# Nanobody substitutions at an aromatic, basic surface of ribonuclease P protein

This site posed a mixed chemical problem: exposed aromatic rings needed nonpolar cover, while nearby lysines and arginines needed water or polar partners. The target was the ribonuclease P protein component of a Lentisphaerota bacterium. All structures and binding changes described here were computational predictions, not experimental observations.

Target sequence: MPEGVMNGPEVKENGALPLSGPFRLDASKYARIFAQRRTVYGRTLAMWVTRGTDAGRQAGVVVSKKTFRRAVDRNRAKRLLREAFRLSRHRLAPDVDVILIARAGIAGKRCQEVMRDLEALYVRAKVTDRPADADRSERR

Starting nanobody: EVQLVESGGGLVQAGGSLRLSCAASGSTFDALVIGWYRQAPGKQRVVVASIIDDEPIGYSNSVKGRFTISRDNAKNTVYLQMNSLKPEDTAVYYCWLLTWNRRDYWGQGTQVTVSS

Predicted starting complex, target first:
């Protein structure tokens, strides 16, 4: 378990603070993750993914001025992505880091809707907490 | 299309400074990432500093506090100010740009050599 993380979702409210300590992707890792060019797209977000021994269930968040011109809308999107990640982090494989990019479809959504979208991306990118049986070839 | 041209490399004594420039033709402001990589002899090309959209600015641990990345949107130019240079900073420095549609562009590289 990451240090400083309580069992279950981190529920202490700190007035919309950003991701804390062990959850936040260090800024120096962003370019390397983008260079992997491994991306999955959902309705509310896109997720860029890396896997490796130096990864540790951390997330970066990007909300572009090209998608949301108003700062209030960008800040809301950032908060939604961070909250959705915090609540779903336990489902992410321990050797994965992600960058979450808001799409226009996040506007007007609630955290639970963003969480469902995010968790579906974990499955599609094959980065869930435990190995899934990915061999589905018995069907024909 | 985007073309990247680096300048500002050269030979400098340890403790010295250099400023690298990367001039872009085309729209650099469709960039998801703009950054600097370096490749030392016999080593892999590694990230040094980056600007991701308008946030965040990332530095590798080996250059934090010594190097500063910046950009001038009016000139479509990205800079790397390198201070307190060390012999281990000797490398070819490459400008790199990744667009939102996942096309990437590299400059030709500029040599930085730091002598003791």
């Amino acid at each position: 378990m990451p240090e400083g993380v309580m069992n279950g979702p981190e529920v202490k409210e700190n007035g919309a603070l950003p991701l804390s300590g062990p959850f936040r992707l260090d800024a120096s890792k962003y370019a390397r993750i983008f260079a992997q060019r491994r991306t999955v797209y959902g309705r509310t977000l896109a997720m860029w993914v890396t896997r490796g021994t130096d990864a540790g269930r951390q997330a970066g968040v990007v909300v572009s001025k090209k998608t949301f011109r108003r700062a209030v809308d960008r800040n809301r999107a950032k908060r939604l992505l961070r909250e959705a990640f915090r609540l779903s982090r336990h489902r992410l494989a321990p050797d994965v880091d992600v960058i979450l990019i808001a799409r226009a479809g996040i506007a007007g959504k609630r955290c639970q809707e963003v969480m469902r979208d995010l968790e579906a991306l974990y499955v599609r990118a094959k980065v869930t907490d435990r190995p899934a049986d990915a061999d589905r070839s018995e069907r024909r | 299309e985007v073309q990247l041209v680096e300048s500002g490399g050269g030979l400098v004594q340890a403790g010295g400074s250099l400023r690298l420039s990367c001039a872009a033709s085309g729209s650099t402001f469709d960039a998801l990432v703009i950054g600097w990589y370096r490749q030392a002899p016999g080593k892999q090309r590694v990230v040094v500093a980056s600007i991701i959209d308008d946030e965040p600015i990332g530095y590798s641990n080996s250059v934090k506090g010594r190097f500063t990345i910046s950009r001038d949107n009016a000139k479509n130019t990205v800079y790397l100010q390198m201070n307190s240079l060390k012999p281990e900073d000797t490398a070819v420095y490459y400008c790199w740009l990744l667009t939102w549609n996942r096309r990437d562009y590299w400059g030709q590289g500029t040599q930085v050599t730091v002598s003791s």

Numbering ran sequentially along each chain, without an antibody numbering scheme. Initially, binder L32, V33, I52 and L98 gathered around target F34, while binder D30, E55 and D104 formed salt bridges with target K66, K78 and R37, respectively. Each round made substitutions in the binder and was compared with the parent sequence, the best design up to that point.

## Round 1

D53->G + L98->R + R102->G scored far below the parent sequence, with no reliable pose. D53 had rested against target S64, L98 against target F34 and W48, and R102 against W48. Removing two side chains and placing a charge beside aromatic rings could each have contributed.

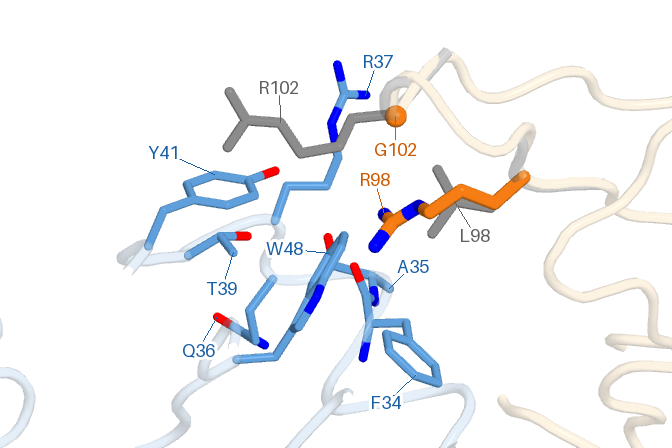
L98->R + R102->G overlaid on the earlier pose near target F34, R37 and W48, with old side chains gray, new ones orange and target residues blue. The close-ups each come from a single predicted structure, whose polar contacts are dashed; the text counts only contacts that most of the models share.

## Round 2

A31->D + E55->D + R102->L underperformed in silico, and the pose shifted. In CDR1, D31 gained a salt bridge to target K66, but the shorter acid at CDR2 position 55 lost its bridge to target K78. L102 still contacted target W48 but lacked arginine's backbone hydrogen bond to target R37. The new ion pair apparently did not offset the losses.

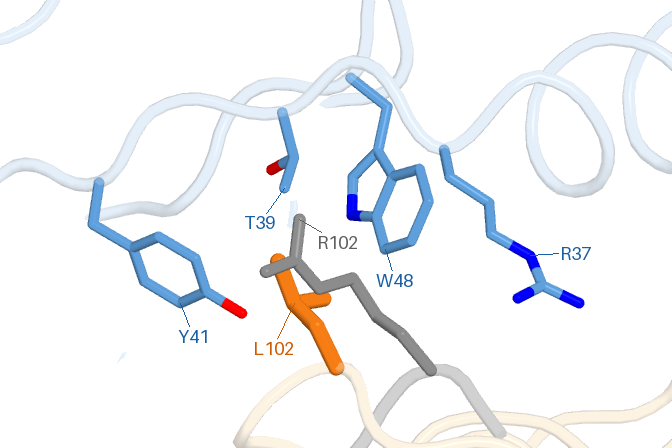
R102->L beside target R37, T39 and W48.

## Round 3

S50->F was predicted to be helpful and entered the parent sequence. This CDR2 serine had only grazed target A31, whereas phenylalanine packed against target Y30, plausibly burying more nonpolar surface. Binder L32, L98 and R102 also gained contacts, although binder W96 left target A31 and A35.

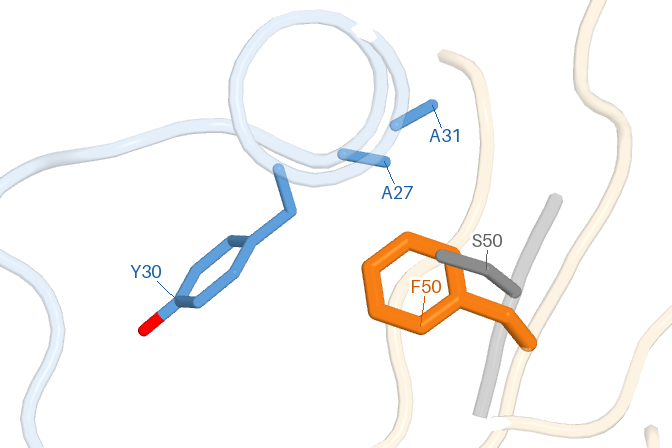
S50->F beside target A27, Y30 and A31.

## Round 4

F50->E + W100->P + D104->S was predicted to be very harmful, and no dependable pose emerged. The substitutions removed the ring against target Y30, the CDR3 indole against target S64 and I101, and the acid paired with target R37. Proline may also have distorted the loop, but the effects were inseparable.

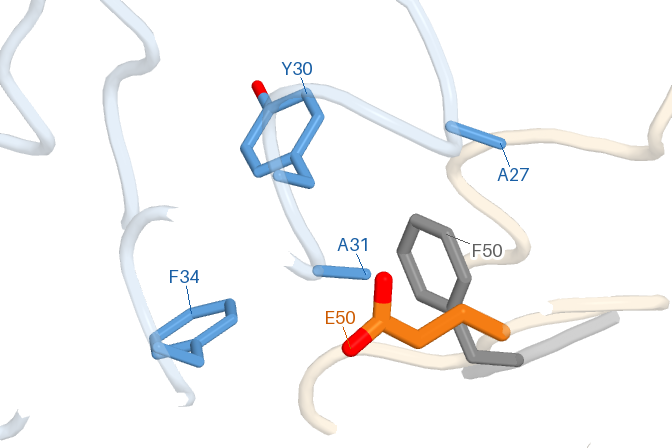
F50->E overlaid on the earlier pose near target Y30, A31 and F34.

## Round 5

D30->R + Y59->N + L98->S underperformed severely in silico and could not be placed confidently. Arginine replaced the acid facing target K66, inviting repulsion, and serine offered little of leucine's cover for target F34 and W48. Binder Y59 had made only a marginal contact with target A27.

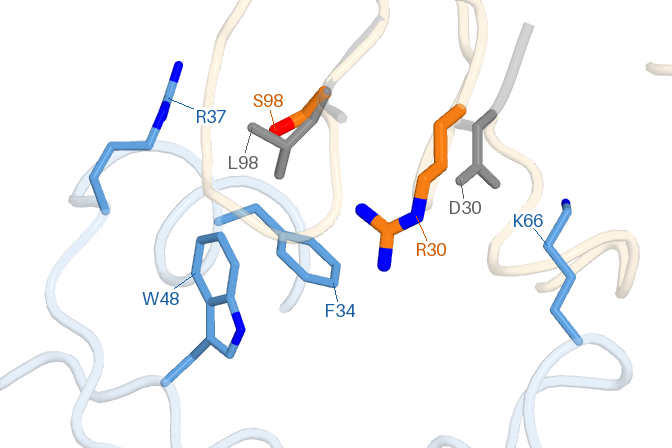
L98->S + D30->R overlaid on the earlier pose near target F34, W48 and K66.

## Round 6

P56->I scored level with the parent sequence and was not retained. This CDR2 proline had no persistent contact in the parent sequence, and isoleucine merely brushed target Y30, V61 and V62. Binder D53 meanwhile lost a hydrogen bond to the backbone of target K65.

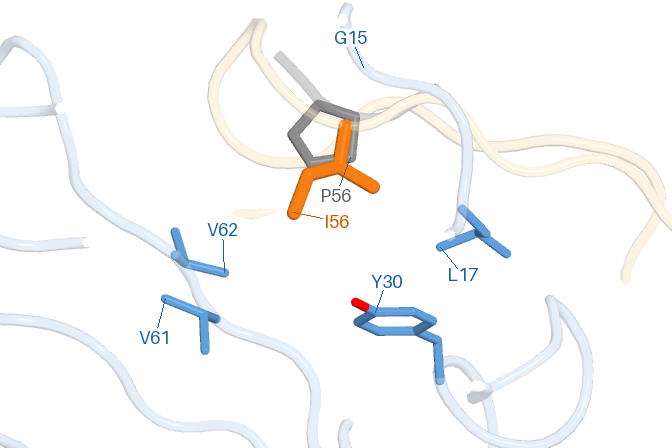
P56->I near target Y30, V61 and V62.

## Round 7

L32->F + D53->E + W96->I scored far below the parent sequence and gave no trustworthy pose. L32 had fitted against target F34, W48 and I101, and D53 had hydrogen-bonded to target S64 and the K65 backbone. Enlarging either might have spoiled a close fit, whereas W96 had been only lightly engaged.

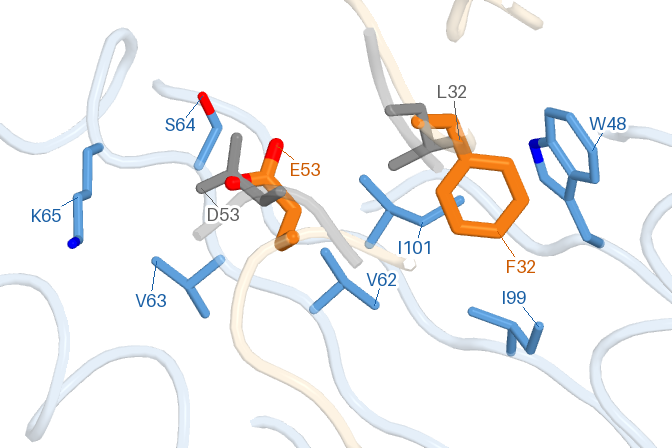
D53->E + L32->F near target W48, S64, K65 and I101.

## Round 8

D30->E + L32->D + L98->Y was predicted to be strongly harmful. In a shifted pose, E30 still touched target K66 but formed no salt bridge. D32 lost leucine's nonpolar contacts, and Y98 kept only target W48. Neither position now covered target F34, a likely source of the penalty.

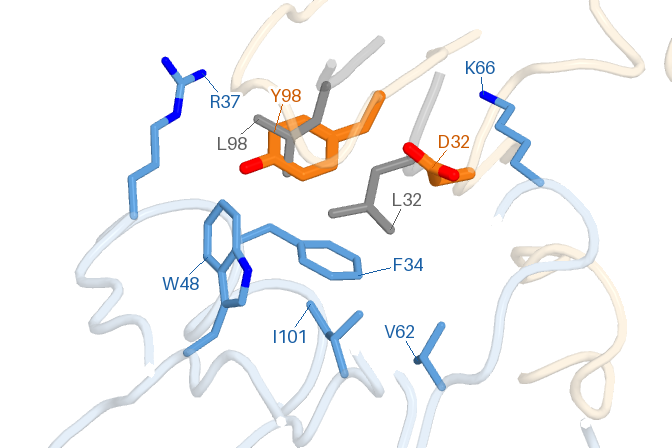
L98->Y + L32->D near target F34, W48 and K66.

## Round 9

D30->Q + R102->L + D104->W underperformed by a wide margin in silico. The salt bridges to target K66 and R37 both disappeared, although W104 lay against R37. L102 moved to target Y41, giving up arginine's hydrogen bonds with R37, and binder L32 lost target F34. No single loss could be held responsible.

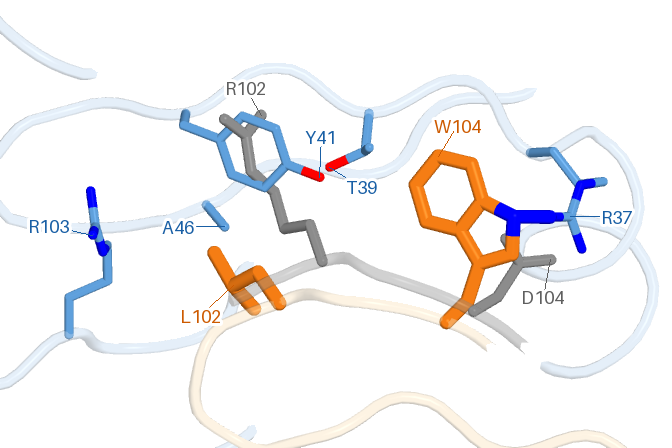
R102->L + D104->W near target R37, T39 and Y41, with the old binder overlaid on the new pose.

## Round 10

F50->S + D53->N + P56->I outperformed the parent sequence in silico, and all three were carried forward. The pose shifted, and the restored S50 gave up target Y30, while I56 settled against Y30 and target A27. N53 traded aspartate's contacts for packing on target V62 and a hydrogen bond to the target V63 backbone. Since P56->I alone had been neutral, isoleucine perhaps needed the room vacated by F50 or the altered pose.

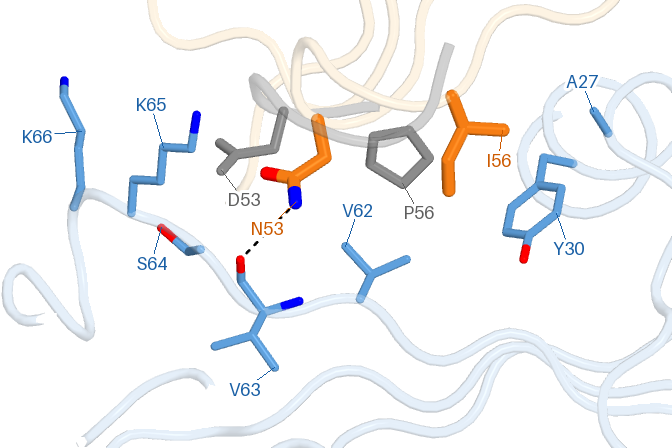
D53->N + P56->I beside target A27, Y30, V62 and V63.

## Round 11

N53->Q was predicted to be very harmful. Glutamine touched target V62 and S64 but lost the hydrogen bond to the V63 backbone, and binder W100 lost V62. One extra methylene probably carried the amide past its partner.

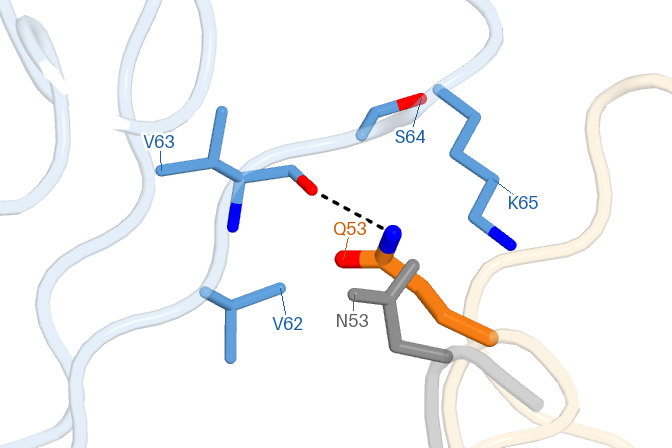
N53->Q beside target V62, V63 and S64.

## Round 12

With L98->D, the design scored far below the parent sequence. The pose shifted, and aspartate formed a salt bridge to target R37 in place of leucine's packing on target F34 and W48. This isolated substitution suggested that nonpolar cover mattered more here than an ion pair, consistent with the earlier variants carrying arginine, serine or the bulkier tyrosine.

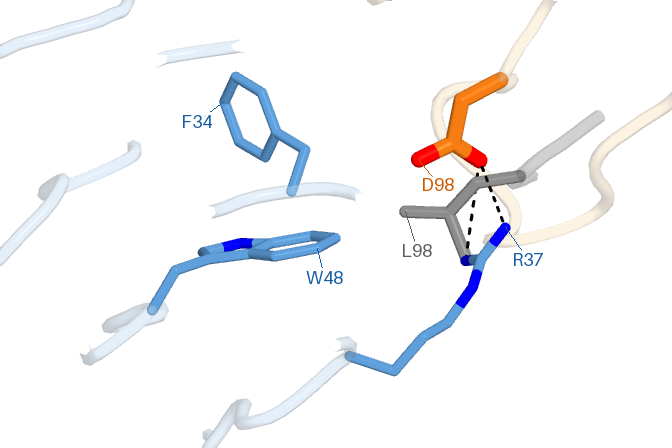
L98->D beside target F34, R37 and W48.

## Round 13

N53->L underperformed badly in silico. Leucine, similar in size to asparagine, contacted target V62 and S64 but could not hydrogen-bond to the V63 backbone. The pose moved, and binder D30 lost its salt bridge to target K66. Together with glutamine, this implied that position 53 needed both polarity and a short reach.

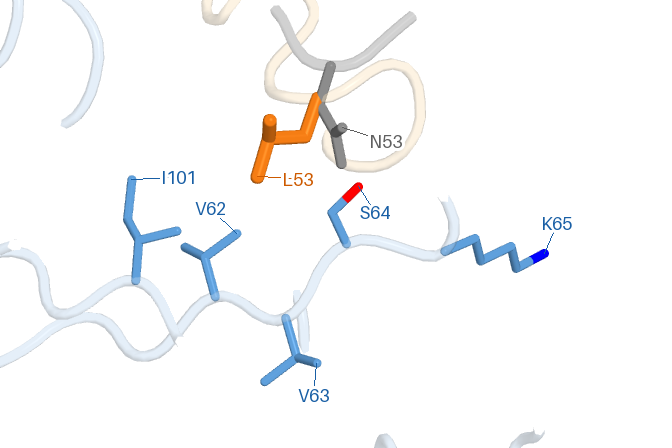
N53->L beside target V62, V63 and S64.

## Round 14

For S50->Y, the prediction was strongly harmful. Where serine had made little contact, tyrosine packed on target S28, Y30 and A31 and hydrogen-bonded to the A27 and S28 backbone. However, binder I56 lost target A27, binder V47 lost target R32, and the bridge from binder D30 to target K66 broke. A ring had helped alongside P56, but may now have competed with I56, or its hydroxyl may have displaced the binder.

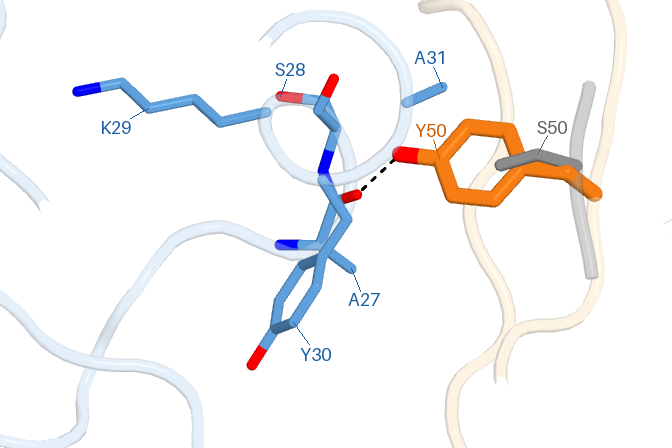
S50->Y beside target A27, S28, Y30 and A31.

## Round 15

F29->S scored above the parent sequence and was adopted. The CDR1 phenylalanine had scarcely reached target K66, whereas serine hydrogen-bonded to it through both backbone and side chain. A small polar residue evidently suited this lysine better, even though binder L32 lost target I101 and binder R102 lost its packing on target Y41.

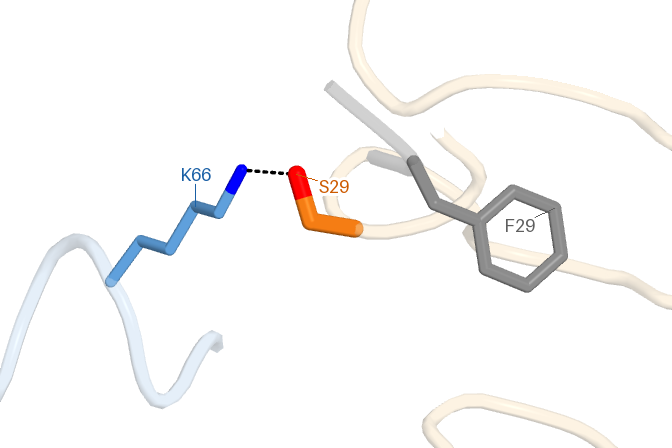
F29->S beside target K66.

## Round 16

D104->E was predicted to be harmless but no better, leaving the parent sequence unchanged. The CDR3 aspartate by now only skimmed target R37, and the longer glutamate restored a salt bridge. Solvent exposure may have limited that bridge's value.

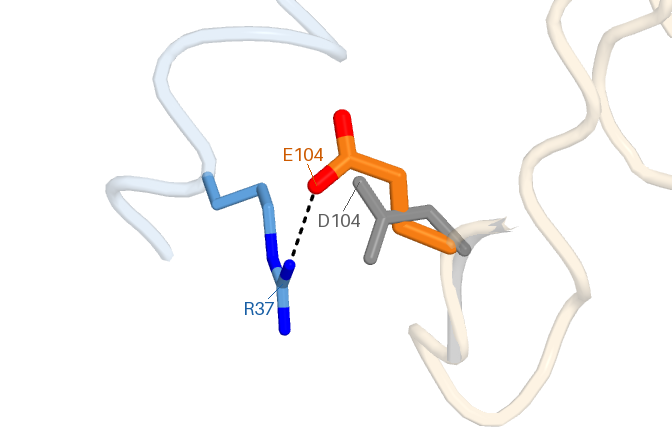
D104->E beside target R37.

## Round 17

D104->N likewise scored on a par with the parent sequence and was not kept. Asparagine stayed as loosely associated with target R37 as aspartate, suggesting that charge here contributed little in this background.

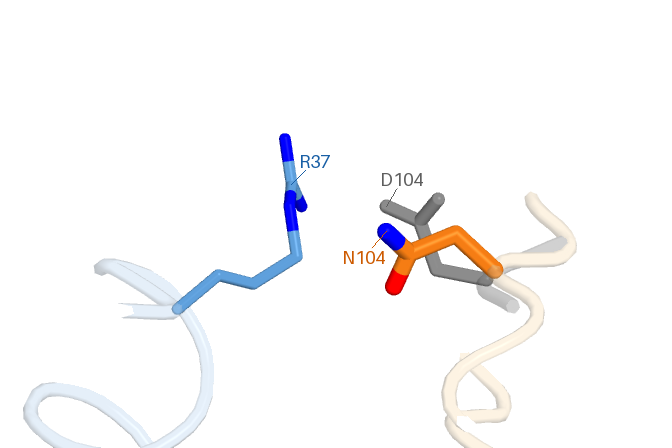
D104->N near target R37, with the old binder overlaid on the new pose.

## Round 18

D30->Q made no appreciable difference in silico, so aspartate stayed. D30 had become peripheral to target K66; glutamine packed against that lysine, and binder W96 gained target F34. With binder S29 already engaging K66, the acid appeared dispensable.

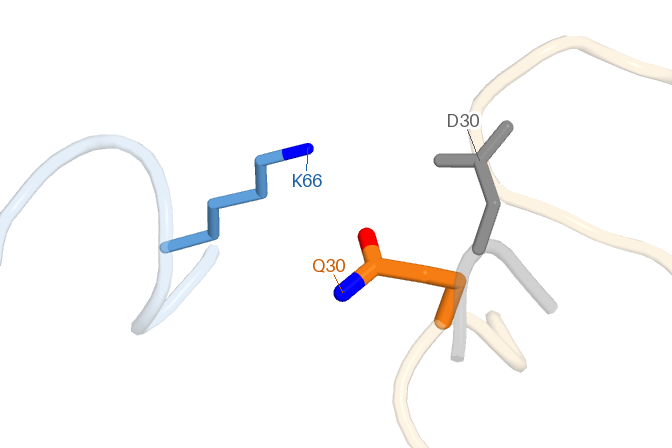
D30->Q beside target K66.

## The resulting design and the target's preferences

The best design came from round 15 and differed from the start by F29->S + D53->N + P56->I. It scored far above the starting nanobody, with a confidently predicted interface.

Final nanobody: EVQLVESGGGLVQAGGSLRLSCAASGSTSDALVIGWYRQAPGKQRVVVASIINDEIIGYSNSVKGRFTISRDNAKNTVYLQMNSLKPEDTAVYYCWLLTWNRRDYWGQGTQVTVSS

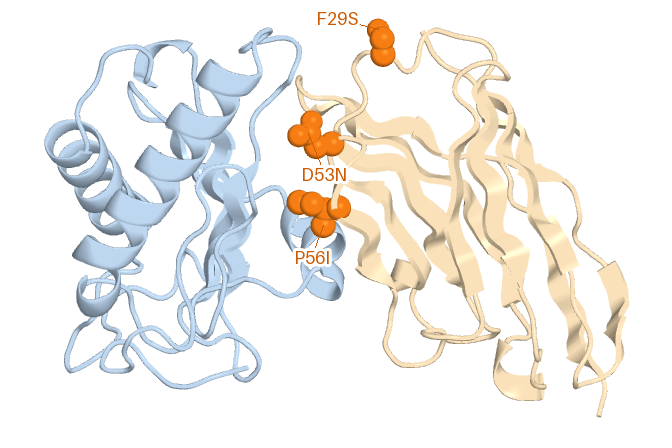
The final complex, with the target pale blue, the binder pale orange and side chains differing from the start shown as orange spheres.

The predictions favored a nonpolar center, with binder L32, V33, I52 and especially L98 covering target F34. Binder I56 extended this cover to target A27 and Y30, and binder W100 to target V62 and I101. Around the center, they favored short hydrogen-bonding side chains: binder N53 for the target V63 backbone and binder S29 for target K66. Binder E55 paired with target K78, and binder R102 hydrogen-bonded to target R37, T39 and Y41 despite lying near R37's like charge. Positions 32, 55, 100 and 102 were only altered in combinations, and 33 and 52 never, so their requirements remained less certain.

The predictions disfavored an acid at binder position 98, a longer or nonpolar residue at 53, and tyrosine at 50 alongside I56. Positions 30 and 104 ultimately tolerated conservative substitutions. Added salt bridges or contacts brought no predicted benefit when they displaced the central packing or its neighboring anchors.